Changing a minibinder against a bacterial SnoaL-like domain-containing protein

Target sequence: MMTHYSDNTLKVAHQGFEFFTQGLATGEWQKFLDMLTEDFTFWFPMGEFHGLNVGKERAKEFFTYVSESFHTGIQISSLDRVTSNETTVVFEFRDEGLFLGKPYKNRVAVSFDVRGDKICSYREYFGSDGKSN

Starting binder: SLSKEETFLAGFMIYYMIQDGTVTEEEVEKHPPEVEEVDGSLTFTFEDQVIKVNIDEFIDRYLGRQ

The two are predicted to dock like this:
Amino acid sequence: MMTHYSDNTLKVAHQGFEFFTQGLATGEWQKFLDMLTEDFTFWFPMGEFHGLNVGKERAKEFFTYVSESFHTGIQISSLDRVTSNETTVVFEFRDEGLFLGKPYKNRVAVSFDVRGDKICSYREYFGSDGKSN
Amino acid sequence: SLSKEETFLAGFMIYYMIQDGTVTEEEVEKHPPEVEEVDGSLTFTFEDQVIKVNIDEFIDRYLGRQ
């Protein structure tokens, strides 16, 4: 069996992203959670979960909270760019949904760190320009 | 009390307040604001200021763009 960090890193991260996409759309997170290490951490920029969060139990609370906050879930409408090195894959994507009866659309970057056949770290970033026409 | 959706929205609003310098991340961590919904707005009571943000205007301006 050949092990190559970048090949494995991309394979694990893309499988994780597929389950992450399903979780956002449907609220079914178990497949994604099963890909996380026991010492998994995630970083989120806002709200109750802002900053560094540790463990799979905390992760389950967070991802469930996110999907449940959108009436019909969040759909990833476009995967715009994938960038990687030996341990990290960054997904730049657009998502959309319905939030408080209004269209939600956003550009998001999510970073996965991979260890072995699992994801050990998650970081999420939003764009903010505050400007509109 | 706030709905789940309003609680999530408050997080976005505070995030942009930090980004534009209205409050600092340190201030929010040390003294999280009390948040109340009043007449279609969220009102944030920080230690030194009170900030009111209209829900519909915020969503349209910050969360309806690509």
């Amino acid at each position: 069996m050949m092990t190559h960090y970048s090949d494995n890193t991309l394979k694990v991260a893309h499988q994780g992203f597929e389950f992450f996409t399903q979780g956002l759309a449907t609220g079914e997170w178990q497949k994604f959670l099963d890909m996380l290490t026991e010492d998994f951490t995630f970083w989120f920029p806002m709200g109750e979960f802002h900053g560094l969060n540790v463990g799979k139990e905390r992760a389950k609370e967070f991802f469930t909270y996110v999907s449940e906050s959108f009436h019909t879930g969040i759909q990833i409408s476009s995967l715009d760019r994938v960038t990687s090195n030996e341990t990290t894959v960054v997904f730049e994507f657009r998502d959309e949904g319905l939030f408080l009866g209004k269209p939600y659309k956003n550009r998001v970057a999510v970073s996965f760190d991979v260890r072995g056949d699992k994801i050990c770290s998650y970081r999420e970033y939003f764009g903010s320009d505050g400007k509109s026409n | 009390s706030l709905s789940k959706e309003e609680t999530f929205l408050a997080g976005f609003m505070i995030y942009y307040m930090i980004q534009d310098g209205t409050v600092t991340e340190e201030e929010v961590e040390k003294h999280p604001p009390e948040v109340e919904e009043v007449d279609g707005s969220l009102t944030f009571t920080f230690e030194d200021q009170v900030i009111k943000v209209n829900i519909d205007e915020f969503i349209d301006r910050y969360l309806g763009r690509q």

Every structure and every effect on binding described here is a computed estimate, presumably reasonable but never measured.

Problem: The starting binder is the current lead. What does L9T do to it?

Solution: It is predicted to weaken binding. Leu9, in the binder's first helix, rests against the target's Phe99, whereas the variant cannot be placed reliably. Threonine is polar and branches next to the backbone, which may suit neither the helix nor this aromatic neighbor.

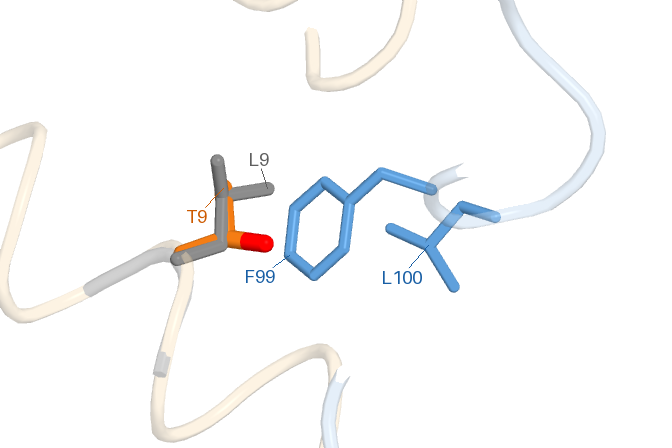
L9T near the target's Phe99 and Leu100, with the old side chain gray, the new one orange and target residues blue. In every panel, a dashed line is a polar contact in that particular model; the text counts only contacts that most of the models share.

Problem: How does T7A fare?

Solution: It is predicted to be tolerated, and the current lead stays. Threonine and alanine both only graze the target's Tyr65, so there is little to lose.

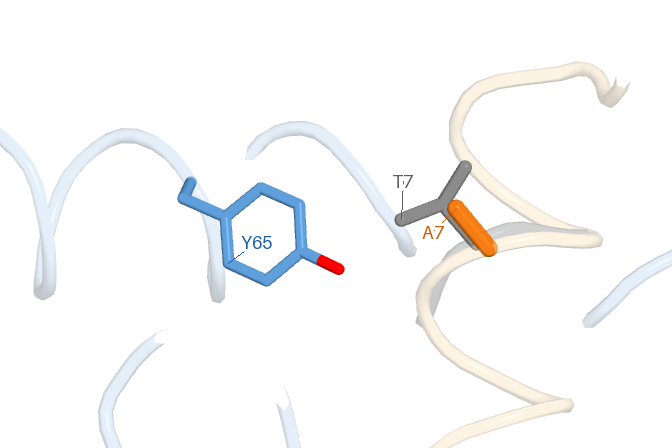
T7A beside the target's Tyr65.

Problem: What follows from E29D, in the second helix?

Solution: Predicted binding is about the same, so the change is not kept. Glu29 lies against the target's His50, and the shorter aspartate hydrogen-bonds to it. Either acid seems to serve.

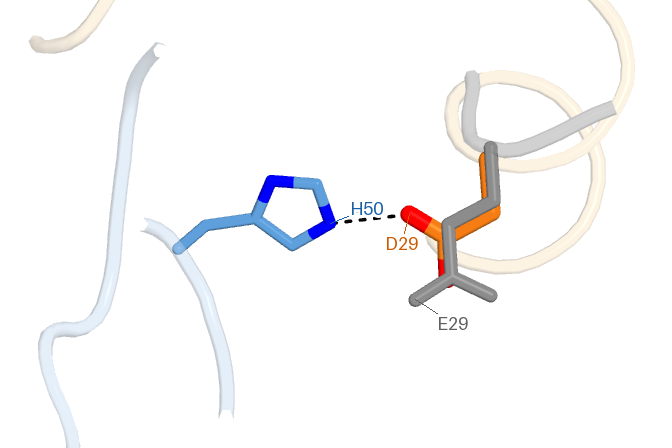
E29D with the target's His50.

Problem: What about R65H, in the binder's tail?

Solution: The predicted effect is neutral, and Arg65 stays. Histidine gives up arginine's salt bridge to the target's Asp129 and just brushes its Lys105. That charge pair apparently contributes little.

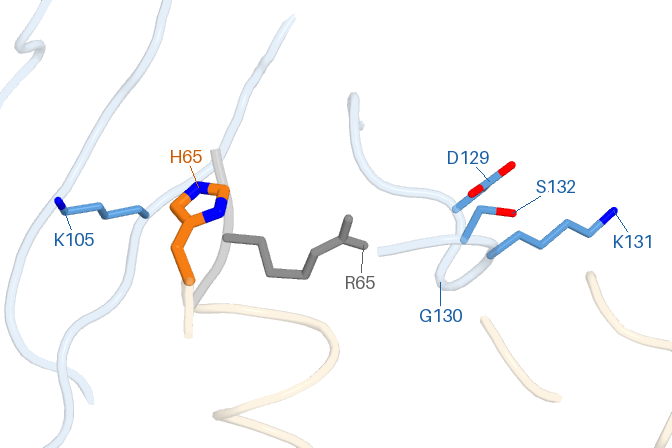
R65H among the target's Lys105 and Asp129 to Ser132.

Problem: Does I59M, in the third helix, make a difference?

Solution: It performs like the current lead in silico and is set aside. Both hydrophobic side chains cover the target's Phe99, Leu100 and Lys102.

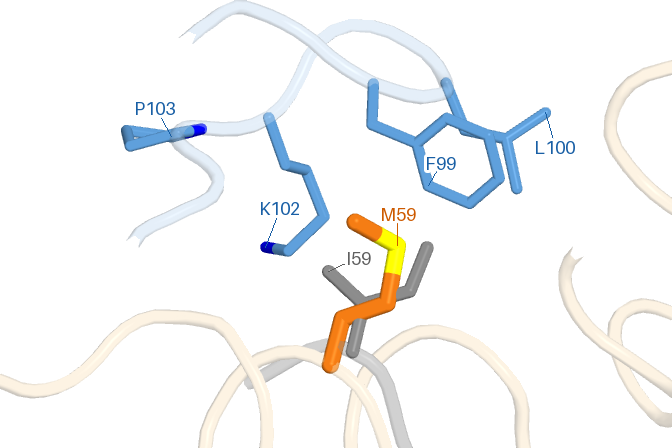
I59M with the target's Phe99, Leu100, Lys102 and Pro103.

Problem: How does L63M compare?

Solution: It is predicted to be tolerated, without displacing the current lead. Like leucine, methionine meets the target's Phe99 and Tyr104. The main-chain hydrogen bond to the target's Lys105 also survives.

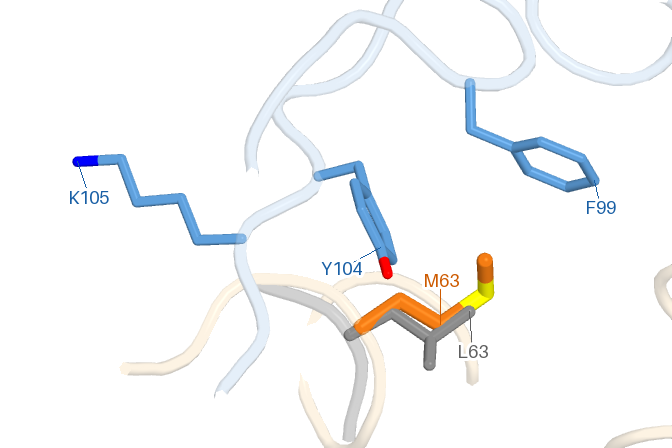
L63M with the target's Phe99, Tyr104 and Lys105.

Problem: What is the effect of L9I+Y16A+E25S?

Solution: The combination is a predicted loss. In the current lead, Leu9 touches the target's Phe99, Tyr16 its Ser128, and Glu25 only skims its His50. The variant's placement is uncertain. Isoleucine branches as threonine does, but no single change can be blamed.

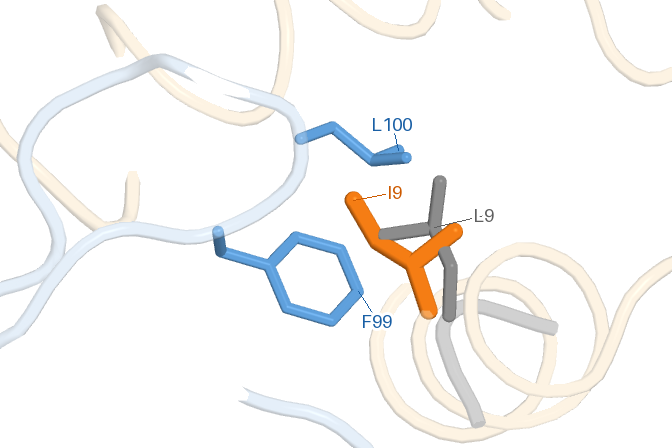
L9I near the target's Phe99 and Leu100.

Problem: How does L9F+D60P+L63V turn out?

Solution: It underperforms in silico, again without a dependable bound structure. The changes alter Leu9 and Leu63, both on the target's Phe99, and remove the acid that pairs with its Lys102. Proline could also disrupt the third helix, though these effects cannot be separated.

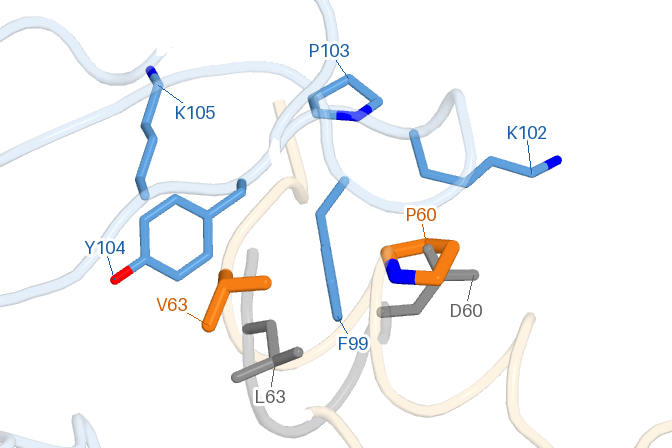
L63V and D60P with the target's Phe99 and Lys102 to Lys105.

Problem: What happens with E5L+Y62W+L63Y?

Solution: It is predicted to be severely damaging. Glu5 originally lies on the target's Phe99 and Leu100, Leu63 on its Phe99 and Tyr104, and Tyr62 has no consistent partner. Larger adjacent rings might crowd the interface, but the variant docks too uncertainly to show a cause.

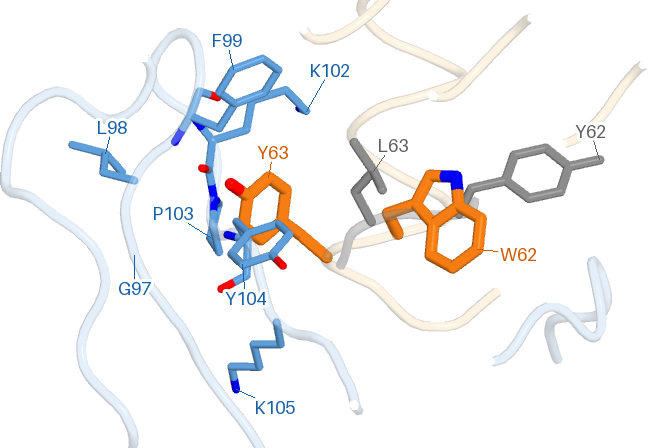
L63Y and Y62W, laid onto the earlier design's pose, with the target's Gly97 to Phe99 and Lys102 to Lys105.

Problem: What does G11E do?

Solution: It brings a large predicted gain and becomes the current lead. Gly11, in the first helix, hardly reaches the target's Met46 and Gly47. Glutamate lies against both and against the target's Tyr65, hydrogen-bonding to that tyrosine and to the backbone of the target's Glu48. It appears to fill a vacant space whose polar groups can satisfy a carboxylate, and it also suits a helix better than glycine does. Elsewhere, the binder's Glu5 gains a hydrogen bond to the backbone of the target's His71.

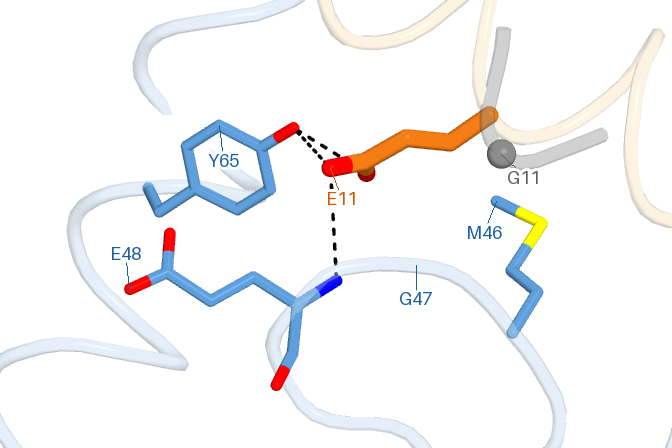
G11E with the target's Met46, Gly47, Glu48 and Tyr65.

Problem: With Glu11 in place, what does L9A do?

Solution: It is predicted to strengthen binding and is carried forward. Leu9 by now touches the target's Phe99 and Leu100, while alanine keeps only Phe99. The binder's Ile55 picks up Leu100, and its Leu63 shifts from the target's Tyr104 to Asn106. A compact, helix-friendly residue may let the binder settle more comfortably. Threonine's earlier result suggests that shrinking the side chain is not enough.

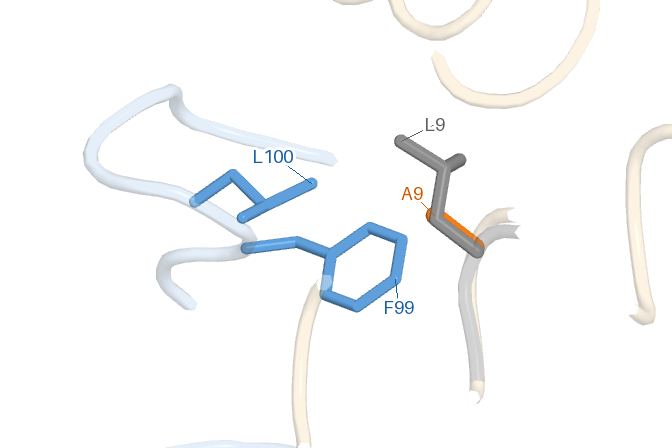
L9A with the target's Phe99 and Leu100.

Problem: How does E11M+D60W+Q66D compare with this current lead?

Solution: The predicted effect is strongly negative. Met11 still lies on the target's Met46 and Gly47 and reaches its Phe44, but loses glutamate's hydrogen bonds. Trp60 trades the salt bridge with the target's Lys102 for contact with Lys131, although the binder's Asp56 takes over that bridge. Asp66 pairs with the target's Lys105 but drops the hydrogen bonds to Arg94 and Arg107. Losing Glu11 is a plausible cause, though not an isolated one.

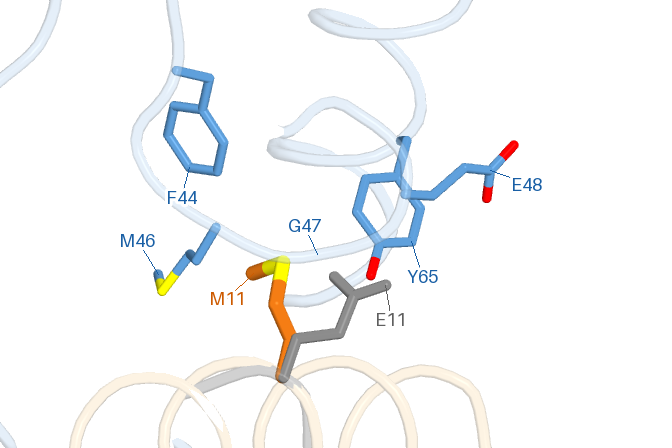
E11M with the target's Phe44, Met46, Gly47, Glu48 and Tyr65.

Problem: What comes of K4L+F8M+Y16T?

Solution: This variant is predicted to weaken binding. Leu4 touches the target's Tyr65 and Glu68 but cannot form lysine's salt bridge to the latter. Met8 loses the target's Met46 and Phe70 while gaining Val66. Thr16 retreats from the target's Gly127 and Ser128, where tyrosine rested. Any of these could contribute.

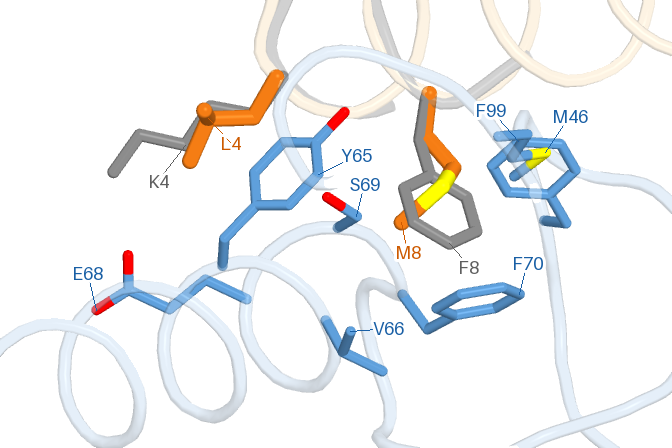
F8M and K4L with the target's Met46, Tyr65, Val66, Glu68, Ser69, Phe70 and Phe99.

Problem: How does T7Y+I55M+I59M perform?

Solution: There is no clear predicted gain or loss, so the current lead stands. Tyr7 makes fuller contact with the target's Tyr65, Met55 keeps its Leu100, and Met59 adds its Leu100 and Tyr104. Meanwhile the binder's Glu5 loses its hydrogen bond to the target's His71. Extra contact need not bring a net benefit.

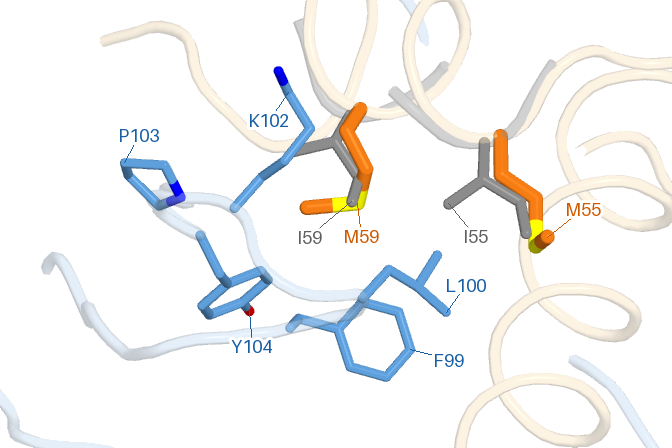
I59M and I55M with the target's Phe99, Leu100 and Lys102 to Tyr104.

Problem: What is the effect of L63S?

Solution: It is predicted to be damaging. Serine keeps the main-chain hydrogen bond to the target's Lys105 and touches its Tyr104, but leaves Phe99 and Asn106. Since methionine was tolerated, the position probably needs a nonpolar side chain long enough to reach Phe99.

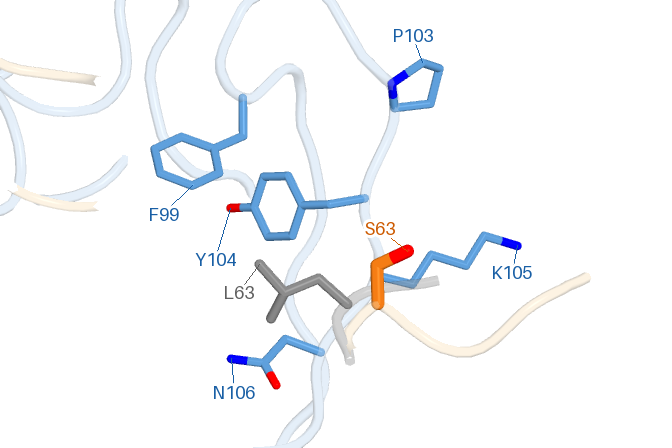
L63S with the target's Phe99 and Pro103 to Asn106.

Problem: How does A9F fare?

Solution: It underperforms the current lead in silico. Both residues touch the target's Phe99, and the ring finds no additional partner. The contacts do not explain the loss, though a preference for a compact residue would fit alanine's advantage over leucine.

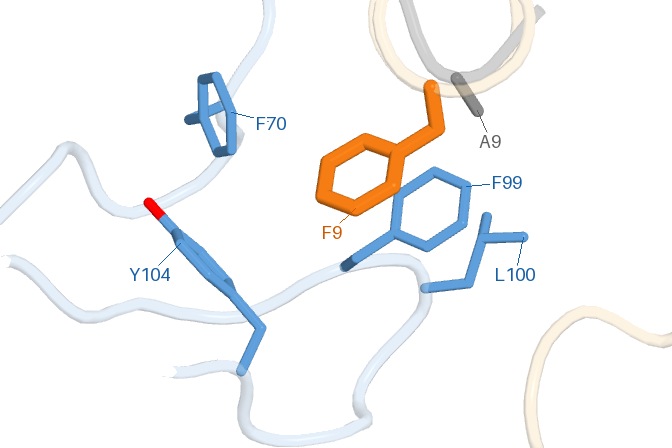
A9F with the target's Phe70, Phe99, Leu100 and Tyr104.

Problem: What does E5L do by itself?

Solution: The result is a predicted loss. Leucine stays on the target's Ser69 and Phe70 and touches His71, but lacks glutamate's hydrogen bond to the His71 backbone and its contact with Phe99 and Leu100. The binder's Phe8 also leaves Phe99, and its Asp60 loses the salt bridge to the target's Lys102. Leucine may therefore shift how the binder sits.

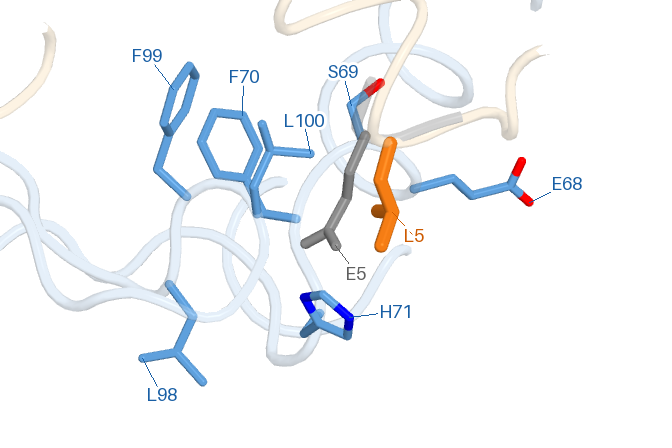
E5L with the target's Glu68 to His71 and Leu98 to Leu100.

Problem: What follows from E5P+E6L+F12L?

Solution: The combination outperforms the current lead in silico and replaces it. Pro5 sits on the target's Ser69 and Leu100, giving up Phe70, Phe99 and the His71 hydrogen bond, which is thus apparently dispensable. Proline is often accommodated near the start of a helix. Leu6 rests on the target's Leu100, a hydrophobic partner that glutamate only grazed. Leu12 keeps the target's Met46 and Phe126 but releases Phe99. The credit belongs to the set.

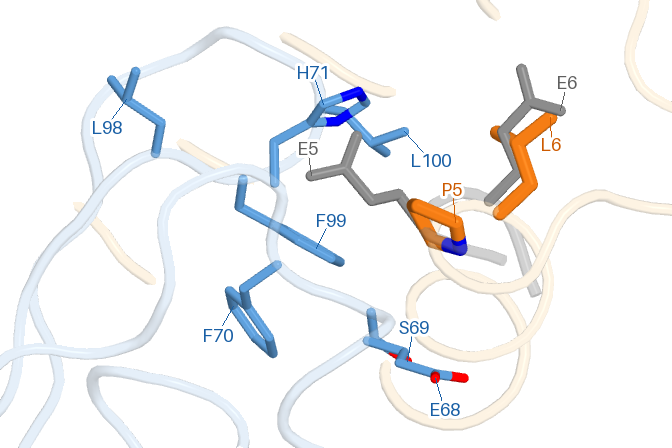
E5P and E6L with the target's Glu68 to His71 and Leu98 to Leu100.

Problem: What does F8M do alone?

Solution: It is predicted to be tolerated, and Phe8 is retained. Methionine exchanges the target's Met46 for Val66 while keeping its Tyr65, Ser69, Phe70 and Phe99, along with the main-chain hydrogen bond to Tyr65. A ring seems unnecessary here. This hints that the other changes drove the loss in K4L+F8M+Y16T, although the background differs.

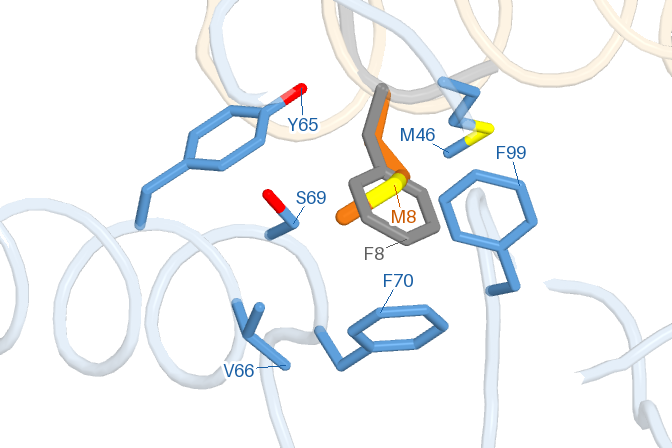
F8M with the target's Met46, Tyr65, Val66, Ser69, Phe70 and Phe99.

The best design overall carries E5P+E6L+L9A+G11E+F12L. It is predicted to bind far better than the starting binder, and its interface is modelled with confidence.

Final binder: SLSKPLTFAAELMIYYMIQDGTVTEEEVEKHPPEVEEVDGSLTFTFEDQVIKVNIDEFIDRYLGRQ

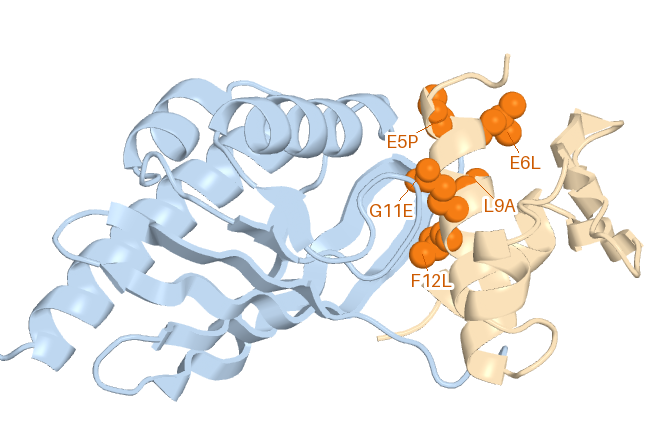
The final complex, with the target pale blue, the binder pale orange and the side chains that differ from the start as orange spheres.

Against this target, the predictions most clearly favor glutamate at binder position 11, where it can hydrogen-bond to the target's Tyr65 and Glu48 backbone. They also favor hydrophobic cover around the target's Phe99: phenylalanine or methionine at binder position 8, isoleucine or methionine at 59, leucine or methionine at 63, and a compact alanine at 9. Pro5, Leu6 and Leu12 are favored as a group, with the first two on the target's Leu100 and the last joining the binder's Tyr15 on its Met46 and Phe126.

The binder's Lys4 and Asp60 pair with the target's Glu68 and Lys102, though neither was changed alone, while binder positions 7, 29 and 65 appear forgiving. The predictions argue against threonine or phenylalanine at position 9, leucine at 5 and serine at 63, and call for caution in replacing Glu11.